Substitutions in a minibinder against a Bacteroidota stress responsive protein

The target was a stress responsive protein from Bacteroidota, possibly a single domain of it: MIRHIVMFKLKQEYSAEEKAKYAAEIKEKLVMLPAKIPVIKKYEVGLDVLQTDRSYDIVLIAEFEDIKALDKYTVHPDHQEAVVLIRKHRNEIAVLDYKF

The starting design was an 85-residue minibinder: MDDDDDDDDDLDLSDLEEELLDLFIDLAEFSGINISRIINAYLEQNGIDGRVDSDDEEDIRRVIREIARIRAARIRAERRRRKGQ

Predicted starting complex, target first:
Amino acid sequence: MIRHIVMFKLKQEYSAEEKAKYAAEIKEKLVMLPAKIPVIKKYEVGLDVLQTDRSYDIVLIAEFEDIKALDKYTVHPDHQEAVVLIRKHRNEIAVLDYKF
Amino acid sequence: MDDDDDDDDDLDLSDLEEELLDLFIDLAEFSGINISRIINAYLEQNGIDGRVDSDDEEDIRRVIREIARIRAARIRAERRRRKGQ
Repeated sequence: MIRHIVMFKLKQEYSAEEKAKYAAEIKEKLVMLPAKIPVIKKYEVGLDVLQTDRSYDIVLIAEFEDIKALDKYTVHPDHQEAVVLIRKHRNEIAVLDYKF
Repeated sequence: MDDDDDDDDDLDLSDLEEELLDLFIDLAEFSGINISRIINAYLEQNGIDGRVDSDDEEDIRRVIREIARIRAARIRAERRRRKGQ
């Protein structure tokens, strides 16, 4: 199994209200993917609640059977649409993938 | 009534190449996955023969041009079906 974890920060110039709006929009888009992308085994999207200088704004935690399944997810058309939306609003991104 | 001239009005292979490159860069940045591996996964997903064997920019660009040609051909075929040919 592969656990895929992505965290990203929204643009620094966004107000707290704008960050909340765009984070909710992004979460809504992402949580629809498991119904469309069969290789997704588990899928969770979280919004940060502490909002410190060290905090990211959004976390995605997903599980895949293997690296081939992760690749299929990565290039899936519905995932591509989510990435385009996220690119509009993100400033920084961090990624971690590990076997378990 | 098998005129294909309409298929070429808005298809520019260099535009399709840049769109594909931008897509692969976006997916690589979001996923952290190597761009050549993303391209190879895309080839498999779309039933396209070929492979990027290195991270060399010329090799990547060569494969993207091939994808662009195939995508343009599929768009032209789709437009022909919609015209009832």

The site combined a helical stretch of the target, from I67 to R87, with neighbouring loop and strand residues, including V6, F8, R90 and I93. The binder met it with its first two helices and the loop between them. All structures and binding changes here came from computer modelling, not measurement. Each mutant was made from, and compared with, the best design so far, called the reference.

The first mutant combined M1S, R37H and Y42F. M1 had no stable contact, R37 formed a salt bridge with the target's D71, and Y42 grazed its V75 and Q80. Predicted binding was essentially unchanged, and the reference stayed. H37 hydrogen-bonded to D71, perhaps standing in for the salt bridge, while F42 rested on V75 and binder I33 lost the target's T74.

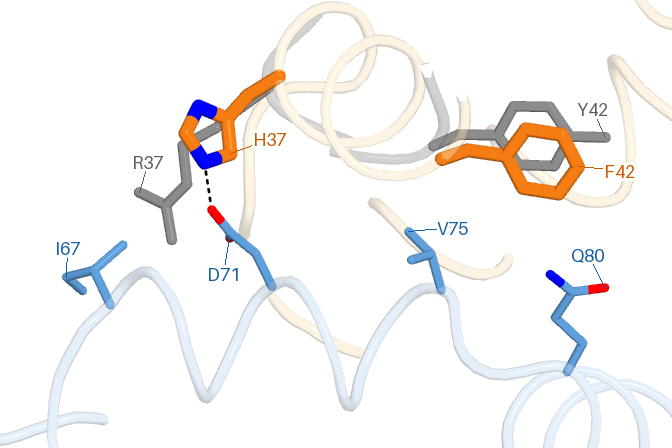
R37H and Y42F near target I67, D71, V75 and Q80, with old side chains gray, new ones orange and target residues blue. In every panel, a dashed line is a polar contact in that particular model; the text goes by what most predictions agree on, which may be fewer bonds.

The next paired L27A with E29K. L27 lay against the target's Q80 and V83, and E29 formed a salt bridge with its R90. This mutant was predicted to bind far more weakly, and the model could not place it reliably. Alanine removes most of a hydrophobic side chain and lysine would face a like charge, so either could have been responsible.

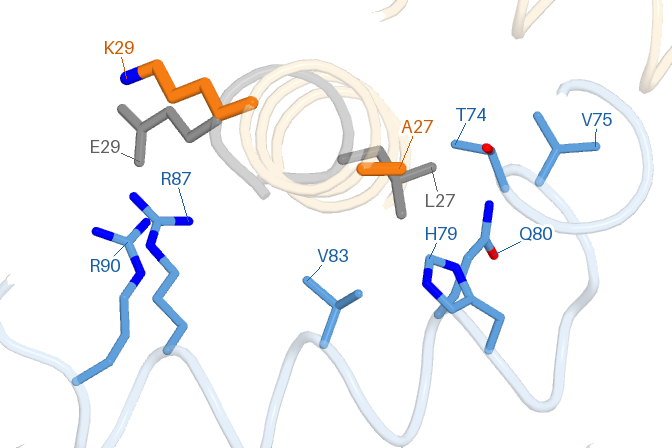
L27A and E29K with target Q80, V83, R90 and their neighbours.

L23I and R37A altered the residues touching the target's Q80 and D71, respectively. The predicted effect was strongly negative, with no dependable binding geometry. Alanine can neither pair with nor hydrogen-bond to D71 through its side chain, and isoleucine branches close to the helix backbone, but these possible costs were not separated.

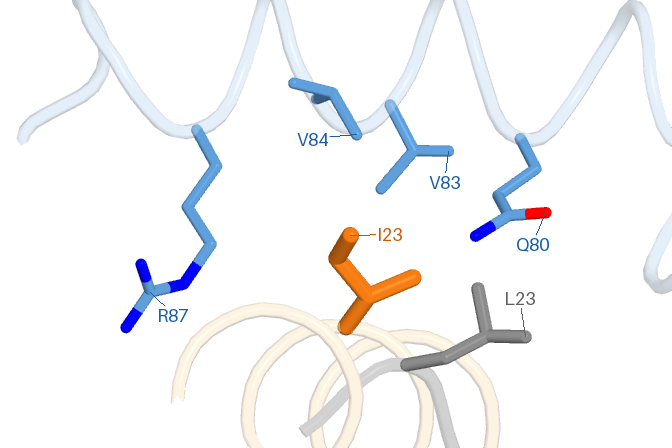
L23I beside target Q80, V83, V84 and R87.

L23K, L27P and R37E replaced both leucines on the target's Q80, along with the partner of its D71. Predicted binding was greatly reduced, and the placement was again uncertain. Proline tends to break a helix, and glutamate would be expected to repel D71.

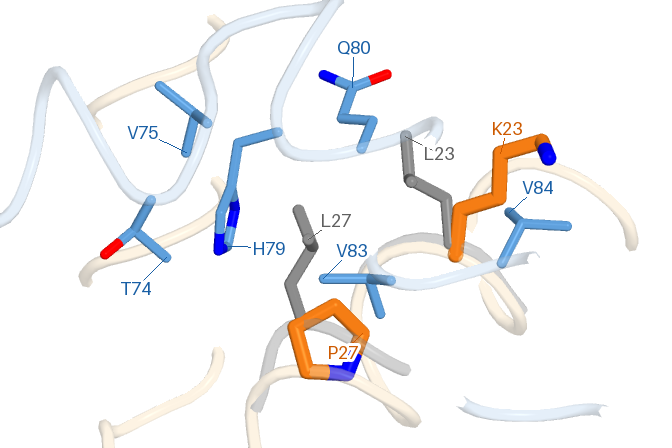
L27P and L23K, laid onto the earlier design's pose, near target Q80 and V83.

Q45Y changed a glutamine in the second helix that touched the target's V75. The mutant was predicted to bind more tightly and became the reference. Y45 kept V75, extended onto H76 and P77, and hydrogen-bonded to H76. Tyrosine probably suited this patch by offering both a broad ring and a polar group.

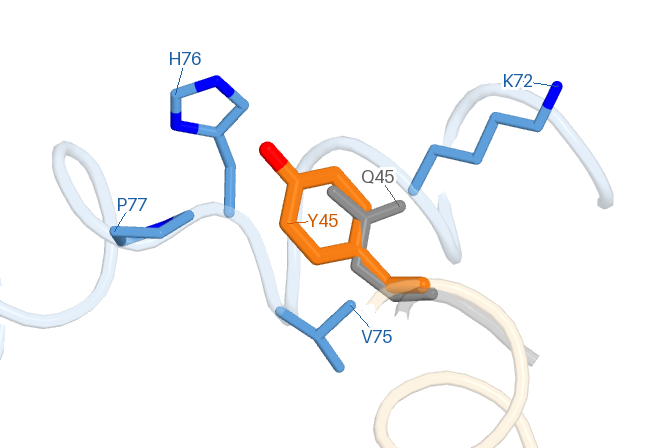
Q45Y with target K72, V75, H76 and P77.

I33L and I38V came together. I33, in the connecting loop, lay on the target's L70 and T74, and I38, in the second helix, also met T74. Predicted binding was improved, and both were carried forward. Both new residues touched T74, as binder S31 now did, while E29 reached the target's I93 and F30 drew away from its V6 and H79. The pair may have let the binder settle better around T74.

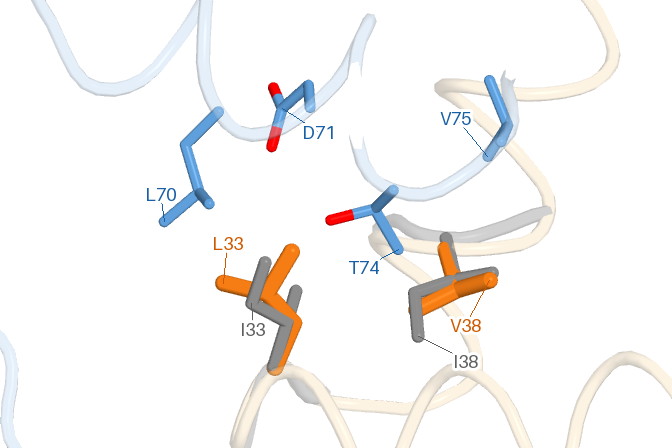
I33L and I38V with target L70, D71, T74 and V75.

The following mutant carried D3F, D22Q and Y42F. Neither aspartate had a lasting contact, and Y42 now lay on the target's V75. The combination was predicted to be advantageous and became the reference. F3 remained off the interface, Q22 brushed the target's R87, and F42 kept V75. These contacts did little to explain the gain, and no single substitution could be credited.

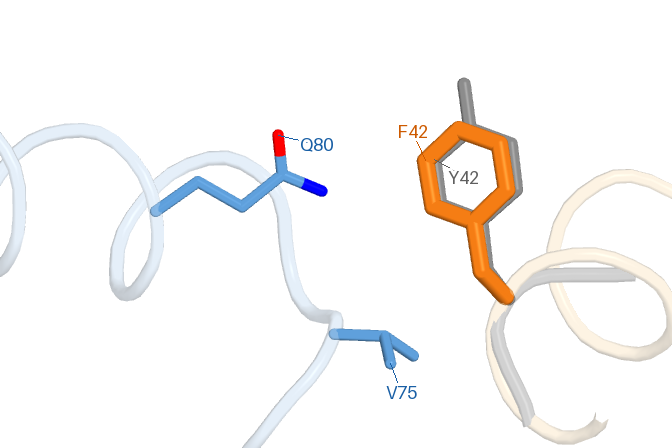
Y42F beside target V75 and Q80.

L27I was combined with E29K, changing the leucine on the target's Q80 and V83 and the glutamate on its R90 and I93. Predicted binding was much weaker. I27 touched T74 and Q80 but lost V83, and K29 only skimmed R90, I93 and V95. Binder F30 gained contacts, but S31, L33 and R37 lost some. The missing salt bridge and altered packing probably both mattered.

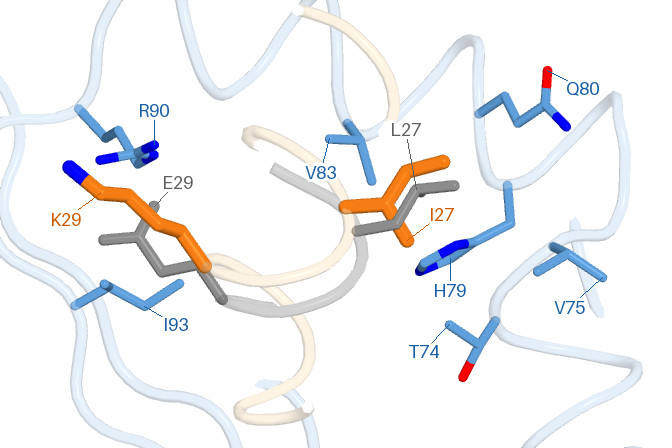
L27I and E29K with target T74, Q80, V83, R90, I93 and their neighbours.

D5L and I35T affected residues with no consistent target contact. They were predicted to be tolerated, without displacing the reference. Neither new side chain engaged the target, which likely explained the lack of change.

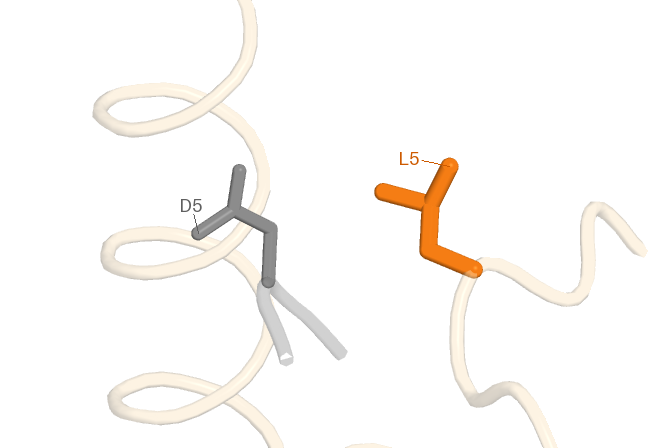
D5L, with the old binder laid onto the new pose and no target residue close enough to draw.

D2S and D6R changed two aspartates in the N-terminal tail, both free of the target. Predicted binding stayed about level, and neither was kept. The new residues also remained free, although binder D26 gained a salt bridge with the target's R90.

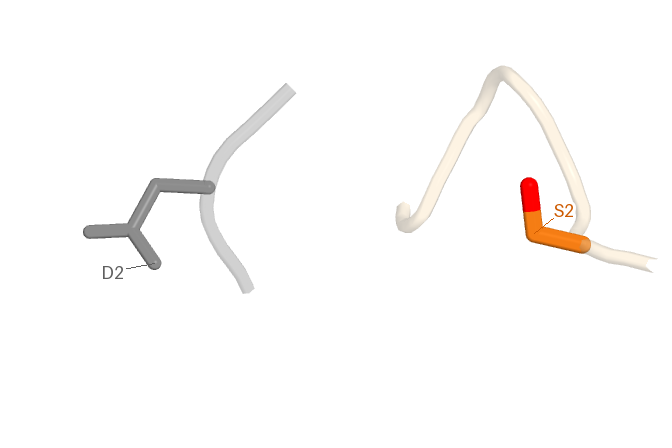
D2S, with the old binder laid onto the new pose and no target residue within range.

L27T, F30M and A41M were tried together. L27 met the target's Q80 and V83, F30 sat among its F8, V83, I86 and I93, and A41 faced its D71 and V75. The set was predicted to be severely damaging, and no reliable complex emerged. Threonine and methionine may have filled the hydrophobic surface less well than leucine and phenylalanine, and M41 may have been too long.

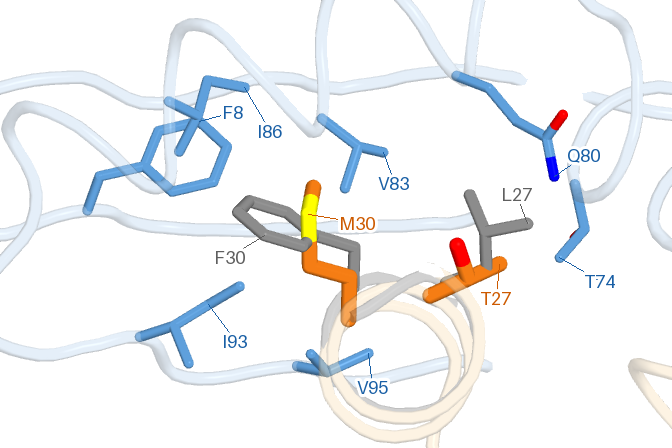
F30M and L27T with target F8, Q80, V83, I86, I93 and their neighbours.

Another mutant joined L27I, at the target's Q80 and V83, with Y45K, at its V75, H76 and P77. It was predicted to bind much more weakly. I27 kept its partners and added T74, while K45 lost H76. Binder F30 gained contacts, but E29, L33 and V38 lost some. Removing the tyrosine ring probably hurt, and isoleucine may have shifted the fit.

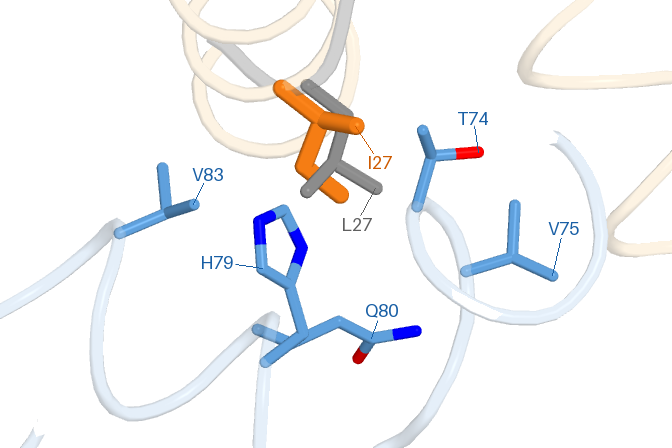
L27I with target T74, V75, H79, Q80 and V83.

L27F alone replaced the leucine on the target's Q80 and V83. The predicted effect was negative. F27 retained both and reached T74 and V75, but binder V38 lost T74. Extra contacts did not mean a better fit. Since smaller and differently branched residues had also appeared only in poorer mutants, this position seemed to favor leucine's particular shape.

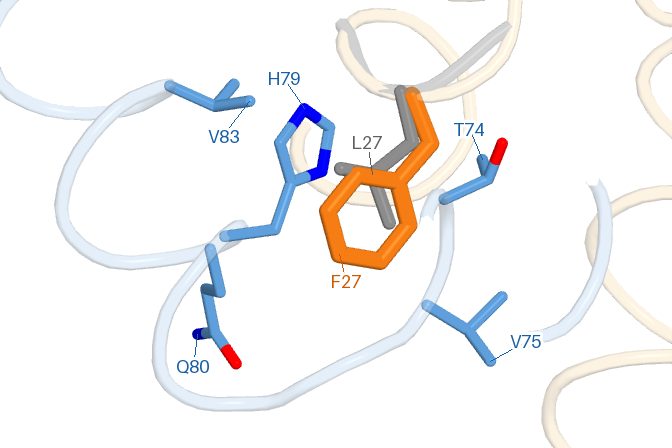
L27F with target T74, V75, H79, Q80 and V83.

N34S and R71L altered binder residues in the connecting loop and third helix, neither in regular contact with the target. Predicted binding was about the same, so the reference stood. Both remained off the interface, and binder V38 lost the target's T74 without evident cost.

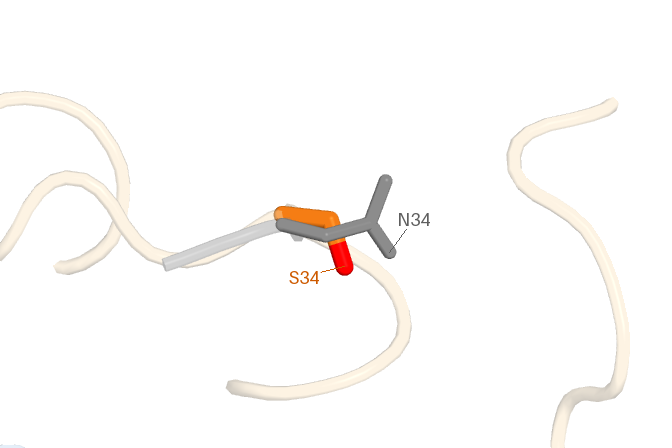
N34S, with no target residue near enough to show.

Q22E, L23H and A41V came next. Q22 brushed the target's R87, L23 lay on its Q80, and A41 faced its D71 and V75. The predicted effect was neutral, and none was kept. E22 formed a salt bridge with R87, H23 hydrogen-bonded to Q80, and V41 kept alanine's partners. Binder D26 paired with the target's R90 and the F30 backbone hydrogen-bonded to its H4, while E44 lost its salt bridge to K68. Gains and losses may have cancelled.

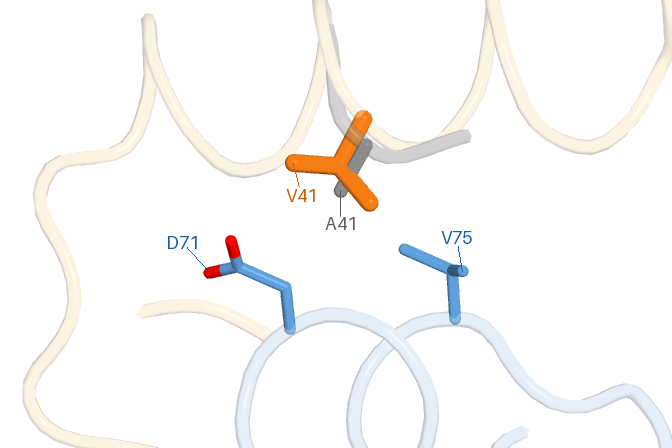
A41V beside target D71 and V75.

L13E changed a first-helix residue with no persistent target contact. Predicted binding was effectively unchanged, and the reference stayed. E13 likewise made no contact, although binder Q22 settled against the target's R87.

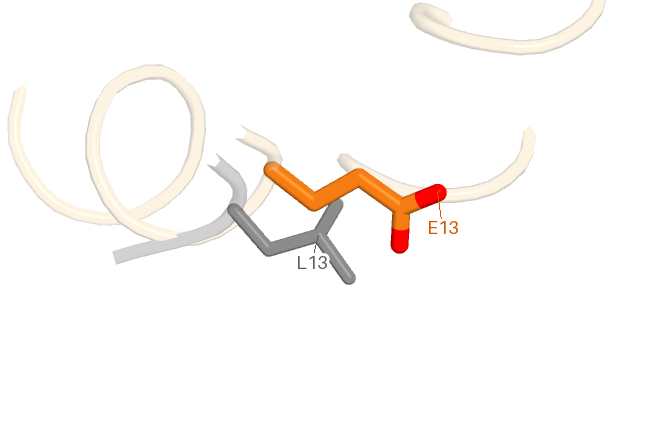
L13E, with no target residue close enough to draw.

The best design overall carried D3F, D22Q, I33L, I38V, Y42F and Q45Y. It was predicted to bind far more tightly than the start, with a confidently modelled interface: MDFDDDDDDDLDLSDLEEELLQLFIDLAEFSGLNISRVINAFLEYNGIDGRVDSDDEEDIRRVIREIARIRAARIRAERRRRKGQ

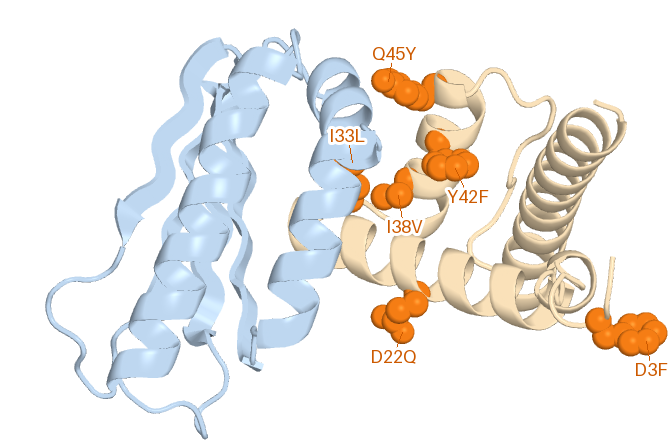
The final complex, target pale blue and binder pale orange, with side chains that differ from the start as orange spheres.

For this target, the predictions favored a hydrophobic centre with charged partners around it. Binder L27 lay on the target's Q80 and V83, and F30 on its F8, V83, I86 and I93. Binder L33 and V38 covered the target's T74, while A41 and F42 met its V75. The clearest single gain came from tyrosine at binder position 45, spanning the target's V75, H76 and P77. At the edges, binder D26 and E29 paired with the target's R87 and R90, binder R37 with its D71, and binder E44 with its K68. Histidine at 23 or 37 and valine at 41 were tolerated in combinations.

The predictions argued against replacing L27. They also cautioned against lysine at 29 or 45, isoleucine or lysine at 23, alanine or glutamate at 37, and methionine at 30 or 41, although these were only tried alongside other changes. Mutants altered solely away from the interface made little predicted difference.